# Reshaping a nanobody against Albugo lumazine synthase

The target was 6,7-dimethyl-8-ribityllumazine synthase from Albugo: MNKAVLSLPLGRILIVAMEEPKPMIEALLLRCKDQLAKYQVQARNVHVLLLQDSDQFLLAIQQGYQANTFDGVICIGCVFPTKHRQVRPNVEDPSLPFRYDAVTHEVMEASLDMDVPIIWGVLPANDETDALEVFGLGKEEGFFAEEVATRVVKMALLNKILFCHPQKFE

The starting binder was this nanobody, numbered sequentially rather than by an antibody scheme: EVQLVESGGGLVQTGDSLRLSCAASGSLFGLVYMAWFRQAPGKQRELVARVYFGGILSYADFAKVRFTISRDTAKQTVYLQMSSLRPEDTAVYYCAVYVGGEKYWGQGTQVTVSS

Structure prediction before any mutation:
Amino acid sequence: MNKAVLSLPLGRILIVAMEEPKPMIEALLLRCKDQLAKYQVQARNVHVLLLQDSDQFLLAIQQGYQANTFDGVICIGCVFPTKHRQVRPNVEDPSLPFRYDAVTHEVMEASLDMDVPIIWGVLPANDETDALEVFGLGKEEGFFAEEVATRVVKMALLNKILFCHPQKFE
Amino acid sequence: EVQLVESGGGLVQTGDSLRLSCAASGSLFGLVYMAWFRQAPGKQRELVARVYFGGILSYADFAKVRFTISRDTAKQTVYLQMSSLRPEDTAVYYCAVYVGGEKYWGQGTQVTVSS
Repeated sequence: MNKAVLSLPLGRILIVAMEEPKPMIEALLLRCKDQLAKYQVQARNVHVLLLQDSDQFLLAIQQGYQANTFDGVICIGCVFPTKHRQVRPNVEDPSLPFRYDAVTHEVMEASLDMDVPIIWGVLPANDETDALEVFGLGKEEGFFAEEVATRVVKMALLNKILFCHPQKFE
Repeated sequence: EVQLVESGGGLVQTGDSLRLSCAASGSLFGLVYMAWFRQAPGKQRELVARVYFGGILSYADFAKVRFTISRDTAKQTVYLQMSSLRPEDTAVYYCAVYVGGEKYWGQGTQVTVSS
């Protein structure tokens, strides 16, 4: 084994993922982990937290960070309008796009406050078949999971290499 | 309702560069991605590149080295920078947007690369 590979500069990566739809999420997680391994992020340093609800991302990130420090965070998931609001089935939920935007904004602000790159890979879709196309797992294959993993590594390395953390200069 | 207008196509020589633009009108609330596809004569339409909401990029294998997709969110515009063009890149290039569970297409812009 190359000794430069054994001196990997990154420590821990947190993946916060929605649990459903399970086959699709498992495929995305596998592709993410495989890509992280190509950047020498060992499997033992990849931590996964599963969520049932997209509203839980910020809390999960904050709680995970209190337990461990991470060099980067990946959020993966798919939100479906009707499945997401099963608690109140007889109430129209026109607010899903607004709640999705609000969660996205809150997570990006948390990234700045915590000085950790958080890659937001949570996308809306109409149903599970549509979600496959959205994530590039359908007929028109894409590399969404791999690009998310690549981005978190590059942003985490930039933070470590430059040591010019916003916290240090404020 | 979303309408897409492509521009920037034309006739160029092998080795040239070309930049395609696609401006979207209408609301992009609930945007998932903007993309470029292409269709050569007698062939099926194929993905070139995709930019997801939040900035994640995805490329077809043939495009990874020579093409760059980017987005100007303020102008609701997606670009495709093509370099080192070859005759086999000759195609109609289509802009596509996936928003609100629907995929919208532009009319296409012709790119022709002469030897």

All structures and effects on binding described here were computed, and none was measured at the bench.

## Lysine and tyrosine in CDR3

Lys103Tyr, in the binder's CDR3, was predicted to be deleterious. The change traded a flexible positive side chain for a neutral aromatic one. Neither version could be placed reliably on the target, so no contact explained the result. The starting sequence remained the reference, the best design so far and the base for the next variant.

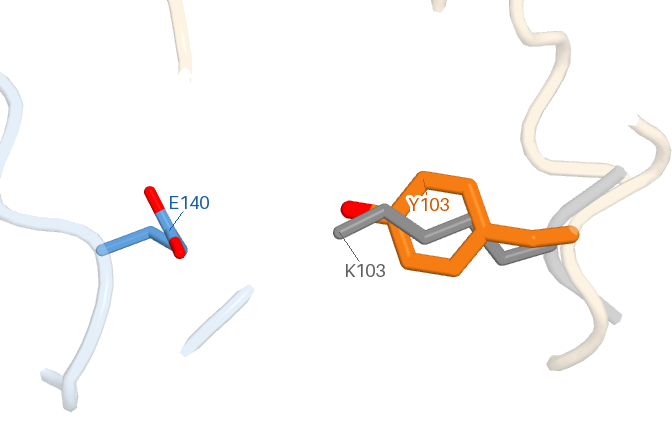
Lys103Tyr is shown near target Glu140, with the old side chain in gray, the new one in orange and the target in blue. The close-ups each come from a single predicted structure, whose polar contacts are dashed; only those that persist from model to model count as bonds in the text.

Tyr98Phe, also in CDR3, was expected to give a weaker binder and was not kept. Phenylalanine preserved the ring but lacked the hydroxyl, which suggested that a polar group was useful here. The binding orientation was still uncertain, however, and no partner for that hydroxyl could be identified.

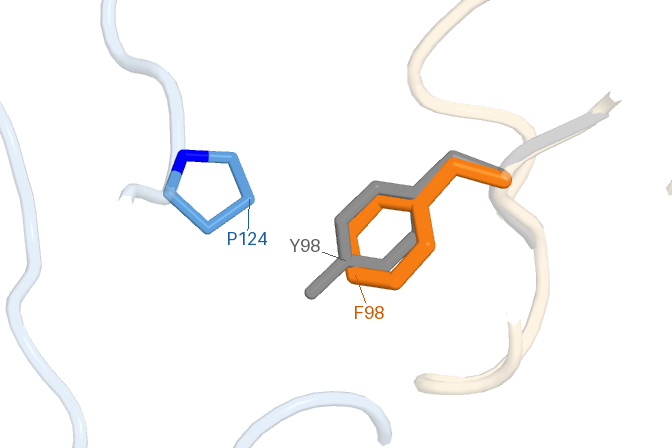
Tyr98Phe is shown near target Pro124, with the old binder superimposed on the new pose.

## CDR1 and the target's prolines

Phe29Pro, in CDR1, was predicted to be beneficial, and this variant became the reference. The phenylalanine had no reliable placement against the target, and the proline made no consistent contact with it, so direct interactions did not explain the gain. Because proline restricts the backbone, it may have favored a loop shape better suited to docking.

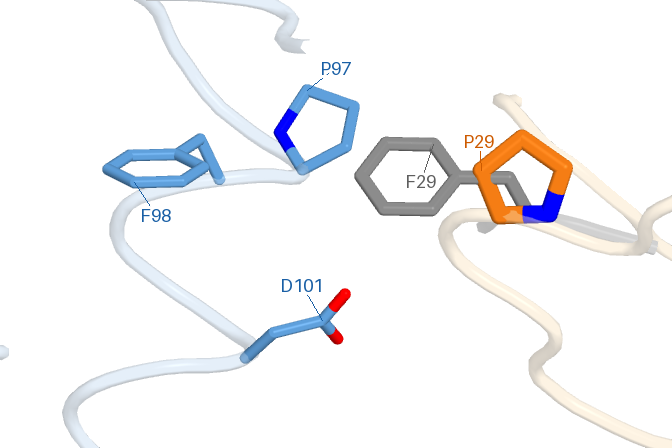
Phe29Pro is shown with target Pro97, Phe98 and Asp101.

At the next position, Gly30Phe was predicted to be neutral. The glycine had only grazed target Pro97, Asp101 and Pro124, whereas the new ring rested against target Pro81, Pro97 and Pro124. The binder shifted, and its Val32 moved from target Leu123 to Val134. Hydrogen bonds were lost between binder Arg50 and the backbone of target Glu133, and between the backbone of binder Gly54 and target Arg151. The gains and losses plausibly cancelled, and glycine stayed.

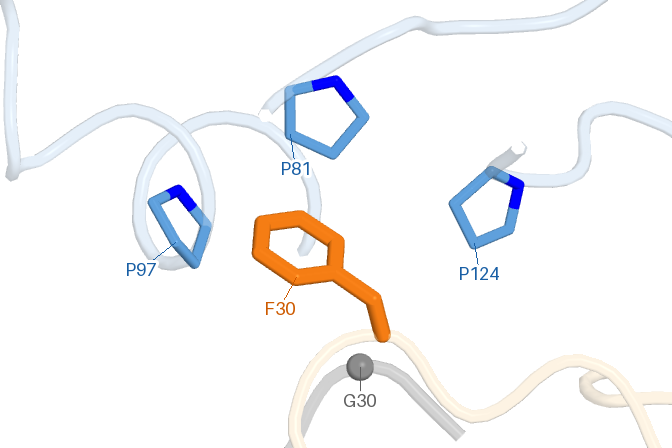
Gly30Phe is shown with target Pro81, Pro97 and Pro124.

## The surface around target Tyr100 and Asp101

Gly100Tyr, in CDR3, was predicted to be strongly beneficial and was carried forward. Where glycine had made no lasting contact, the tyrosine lay against target Pro81, Pro97, Tyr100 and Asp101 and formed a hydrogen bond with that aspartate. Tyrosine seemed suited to this mixed surface, offering a flat ring to the prolines and a hydroxyl to the acid. The binder also repositioned, bringing its Leu31 onto target Tyr100, Asp101 and Thr104, while its Val32 lost packing and its Tyr98 lost a hydrogen bond to target Asp130.

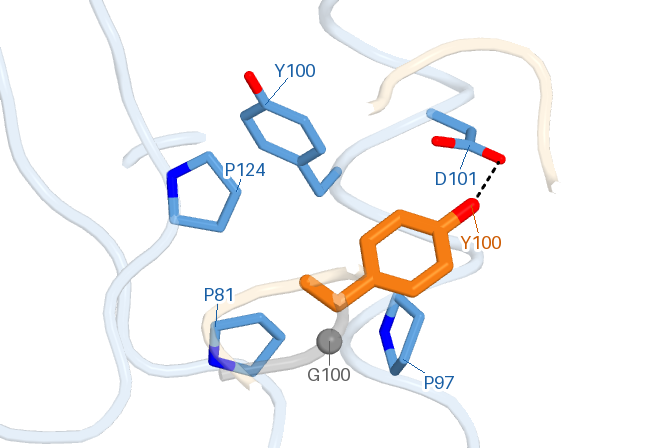
Binder Gly100Tyr is shown with target Pro81, Pro97, Tyr100, Asp101 and Pro124.

A variant combining Tyr59His in CDR2 with Tyr100Asp in CDR3 was expected to be a much weaker binder and was set aside. Binder position 59 stayed peripheral, brushing target Phe143 instead of Glu141. The aspartate lost all of the tyrosine's contacts, and binder Leu31 lost its packing as the pose changed. Removing the ring and introducing a negative charge near target Asp101 was the likelier cause, although the two changes were not tested separately.

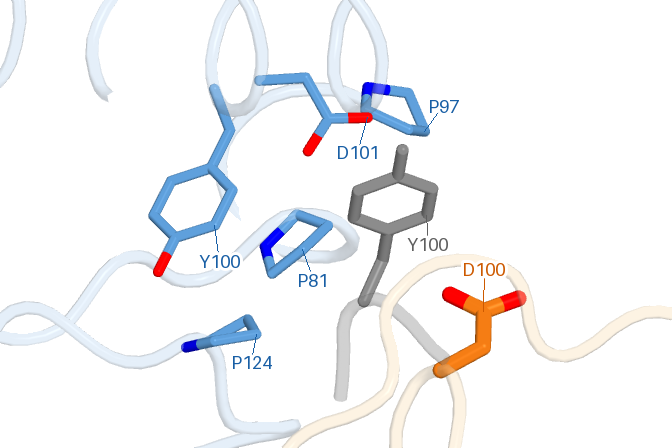
Binder Tyr100Asp is shown with target Pro81, Pro97, Tyr100, Asp101 and Pro124.

Leu31Val in CDR1 and Leu57Ile in CDR2 were together predicted to be deleterious, so both leucines stayed. The shorter valine no longer reached target Tyr100, Asp101 and Thr104, while either residue at binder position 57 only skimmed target Glu147. The binder moved, and its Tyr33 lost both packing and a hydrogen bond at target Pro124. Reduced reach at position 31 was a plausible cause, but the pairing left that open.

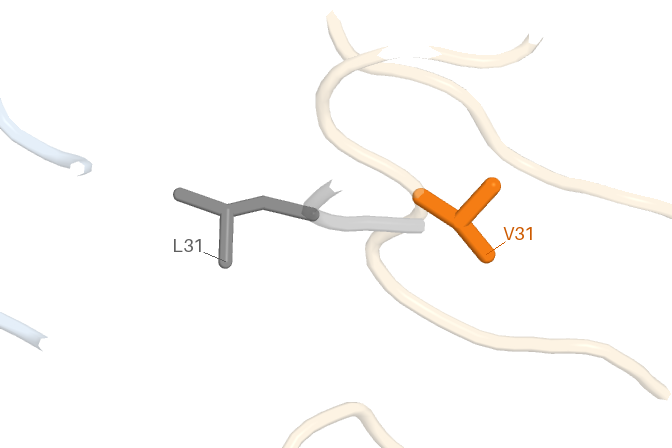
Leu31Val is shown with the old binder superimposed on the new pose and no target residue near enough to draw.

## The target segment from Leu123 to Val134

Gly101Thr, in CDR3, was expected to give a stronger binder and entered the reference. Glycine had made only glancing contact with target Pro124, Ala125 and Asn126. Threonine settled against target Pro81, Ala125 and Asn126, probably filling space that glycine had left empty. CDR1 changed partners as the pose adjusted: binder Leu31 lost its packing, binder Pro29 met target Pro97 and Phe98, and the backbone of binder Gly30 hydrogen-bonded to target Asp101.

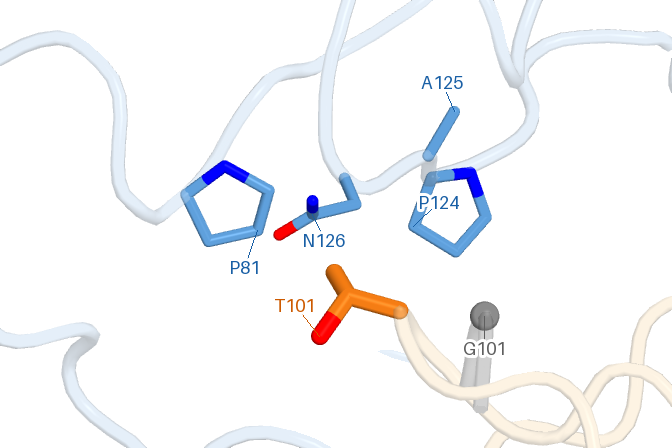
Gly101Thr is shown with target Pro81, Pro124, Ala125 and Asn126.

Val32Ile in CDR1 and Tyr98Arg in CDR3 were together predicted to be beneficial, and both were kept. Valine had touched target Leu123 and Pro124, whereas the larger isoleucine spanned target Tyr100 and Pro124. Binder Tyr98 had leaned on target Ala125, Asp130 and Val134, with hydrogen bonds to Asp130 and the Asn126 backbone. Arginine retained the Val134 contact, bonded to the target's Pro124 backbone and formed a salt bridge with Asp130.

A long aliphatic stem with a positive tip appeared to suit this pairing of a valine and an acid. Elsewhere, binder Phe37 and Arg50 gained contacts with target Glu140, and binder Lys103 lost a salt bridge with target Glu133. Neither change could be credited alone.

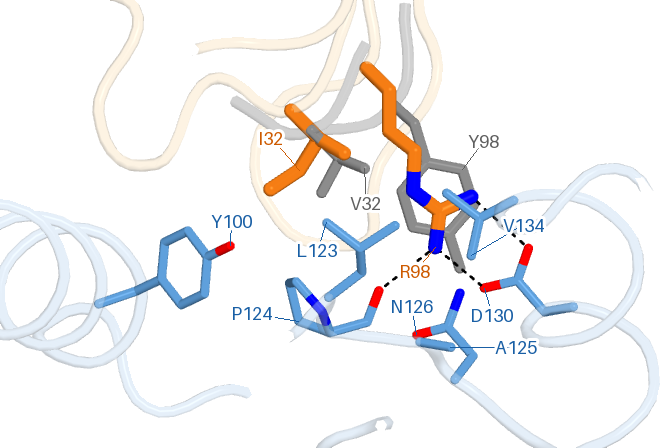
Tyr98Arg and Val32Ile are shown with target Tyr100, Leu123, Pro124, Ala125, Asn126, Asp130 and Val134.

Arg98Trp was predicted to be strongly deleterious, and arginine was retained. Tryptophan still pressed against target Asp130 and Val134, but the salt bridge and the bond to the Pro124 backbone disappeared. Binder Pro29 and Gly30 also lost their contacts, although binder Tyr100 regained its bond to target Asp101. The result suggested that bulk could not replace arginine's charge and hydrogen bonding.

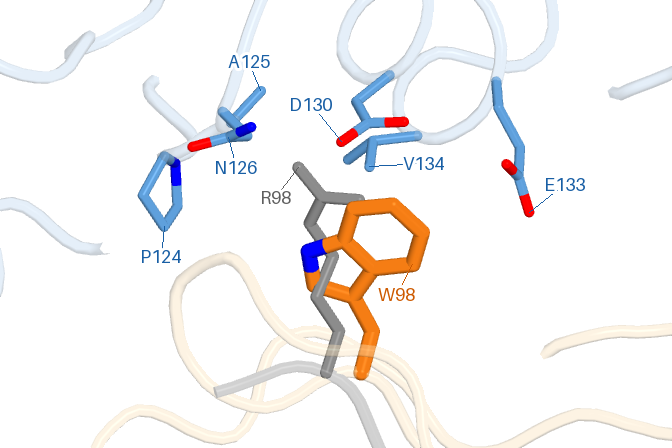
Arg98Trp is shown with target Pro124, Ala125, Asn126, Asp130, Glu133 and Val134.

Thr101Leu was predicted to be neutral, leaving threonine in the reference. Both residues fitted against target Pro81, Pro124, Ala125 and Asn126, and both bonded to Asn126 through their own backbone. Leucine gave up the side-chain hydrogen bond to Asn126 at no evident cost, so occupying this space seemed to matter more than supplying a hydroxyl.

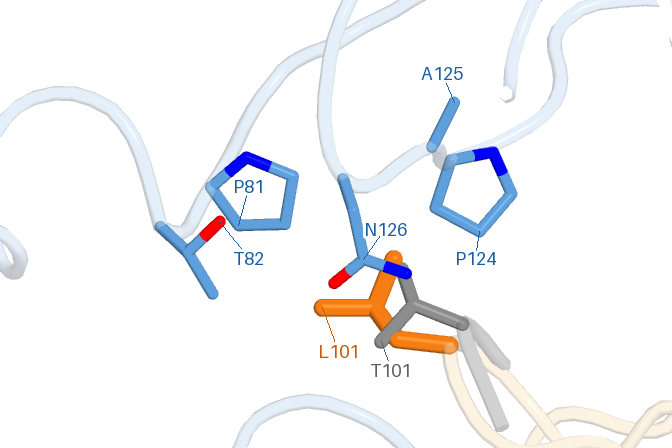
Thr101Leu is shown with target Pro81, Thr82, Pro124, Ala125 and Asn126.

## CDR2 and its surroundings

The Tyr52Met variant was expected to be a weaker binder and was dropped. Methionine preserved the tyrosine's packing against target Leu123 and Phe144 but could not reproduce its hydrogen bond to the Val134 backbone. Nearby, binder Arg50 lost its bonds to the backbone of target Glu133 and Glu140, and its salt bridge moved from Glu140 to Glu141. Hydrophobic contact alone appeared insufficient at position 52.

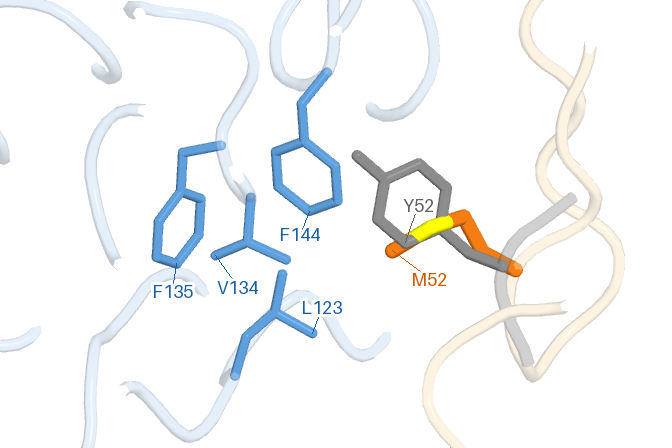
Tyr52Met is shown with target Leu123, Val134, Phe135 and Phe144.

Ser58Asn was predicted to be deleterious, so serine stayed. Serine had formed a hydrogen bond with the backbone of target Phe143, while asparagine merely brushed Phe143 and Phe144. Binder Phe37, Leu47 and Arg50 also lost contacts with target Glu140. Although asparagine is polar too, its longer side chain probably did not match the geometry of the original bond.

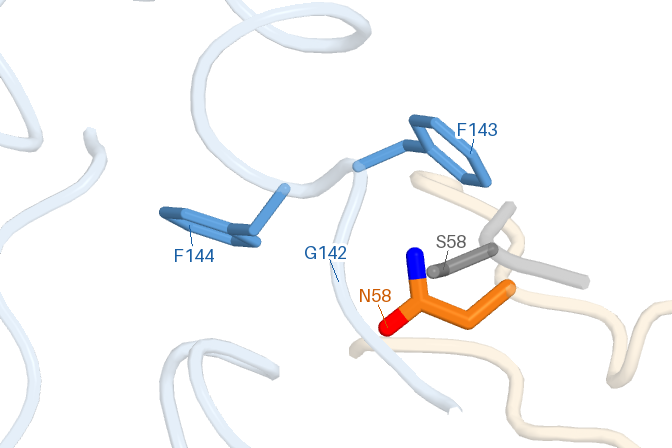
Ser58Asn is shown with target Gly142, Phe143 and Phe144.

Tyr52Ile combined with Ile56Glu was expected to give a much weaker binder, and neither change was kept. In the reference, binder Ile56 nestled among target Phe144, Glu147, Val148 and Arg151, sharing Phe144 with binder Tyr52. In the variant, both positions left that surface. Ile52 met target Glu128, Thr129 and Leu132, while Glu56 made new hydrogen bonds but sat close to the like charges of target Asp127 and Glu128. Losing the tyrosine and charging a hydrophobic contact could each have displaced the loop.

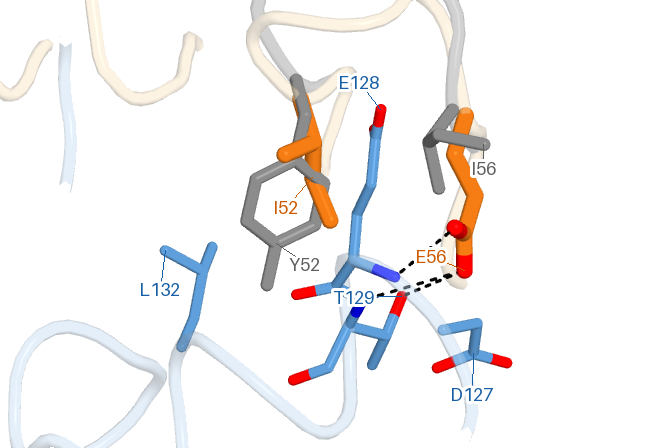
Ile56Glu and Tyr52Ile are shown with target Asp127, Glu128, Thr129 and Leu132, with the old binder superimposed on the new pose.

Phe53Asn was predicted to be neutral and was not adopted. The ring had rested on target Thr104, whereas asparagine found no stable partner. Binder Arg50 meanwhile gained packing against target Val134. Despite its size, the phenylalanine seemed to contribute little.

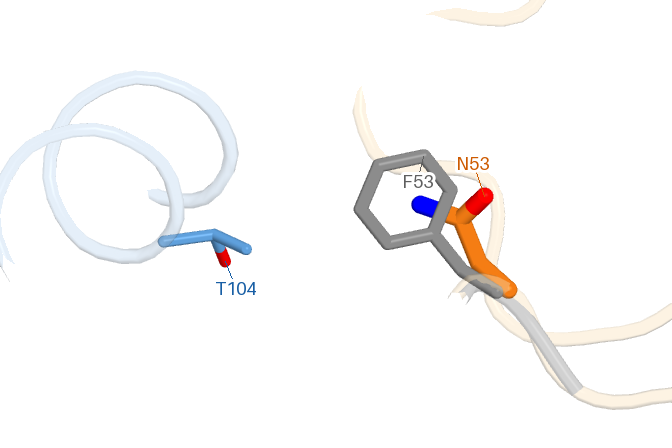
Phe53Asn is shown with target Thr104.

Tyr52Ser was predicted to be strongly deleterious, and the reference was unchanged. Serine kept a hydroxyl but lost both the packing against target Leu123 and Phe144 and the bond to the Val134 backbone. Binder Pro29 and Gly30 lost contacts as well. Compared with the milder setback from methionine, this suggested that the tyrosine ring both covered a hydrophobic patch and held its hydroxyl within bonding distance.

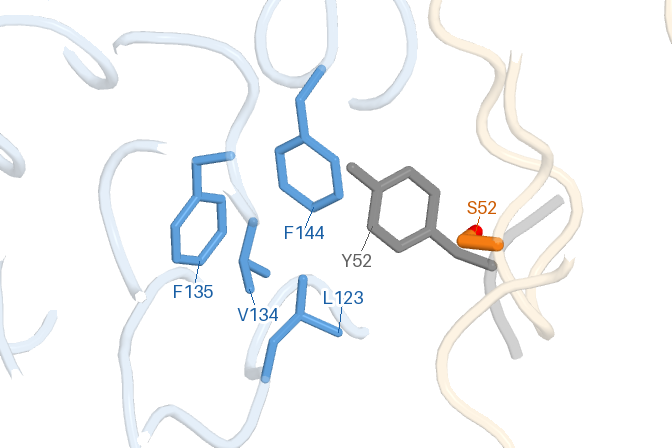
Tyr52Ser is shown with target Leu123, Val134, Phe135 and Phe144.

Leu28Ala in CDR1 and Phe53Asp in CDR2 were together predicted to be neutral and were not carried forward. Alanine lost the leucine's faint contact with target Asp101, and aspartate lost the ring's contact with target Thr104. Binder Pro29 and Gly30 again lost their contacts, while binder Tyr100 engaged target Asp101 and binder Thr101 reached target Leu96. Those CDR1 contacts therefore seemed replaceable, and their loss alone was unlikely to explain the earlier large setbacks.

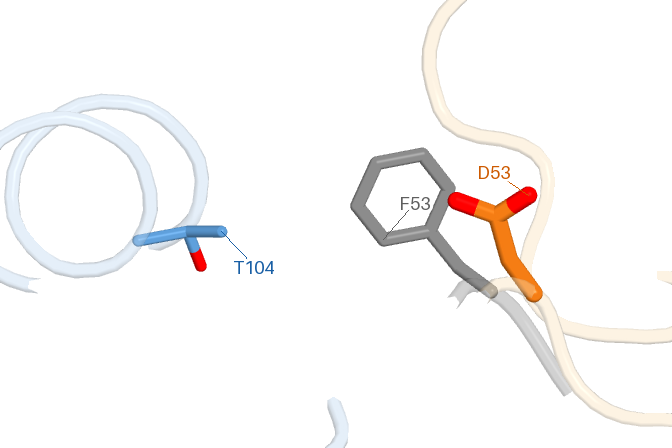
Phe53Asp is shown with target Thr104.

## The interface as a whole

The best design carried Phe29Pro, Val32Ile, Tyr98Arg, Gly100Tyr and Gly101Thr. It had a confidently modelled interface and was expected to be a much stronger binder than the starting nanobody.

Its sequence was: EVQLVESGGGLVQTGDSLRLSCAASGSLPGLIYMAWFRQAPGKQRELVARVYFGGILSYADFAKVRFTISRDTAKQTVYLQMSSLRPEDTAVYYCAVRVYTEKYWGQGTQVTVSS

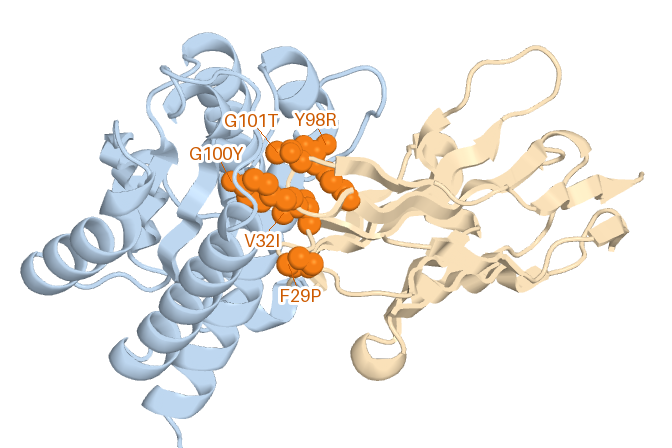
The final complex is shown with the target in pale blue, the binder in pale orange and the side chains that differ from the start as orange spheres.

In CDR3, the predictions favored arginine at position 98 to pair with target Asp130, and tyrosine at 100 to cover the proline-rich surface. That tyrosine lacked its bond to target Asp101 in the best design, which pointed to packing as its lasting role. Position 101 favored a side chain that filled the space by target Ala125 and Asn126, with threonine and leucine about equal.

In CDR2, the predictions favored tyrosine at 52 for both packing and hydrogen bonding, and a small hydroxyl at 58. The favored pose also placed hydrophobic Ile56 against target Phe144 and Val148, and Arg50 beside target Glu140, though neither was varied alone. In CDR1, proline was preferred at 29, while isoleucine at 32 was supported only together with Arg98. Binder positions 28 and 53 appeared tolerant.

By these predictions, the changes to avoid were replacing Arg98 with uncharged bulk, removing the ring at 52 and lengthening Ser58 to asparagine. On the evidence of paired changes, so was putting an acid in place of binder Ile56 or Tyr100.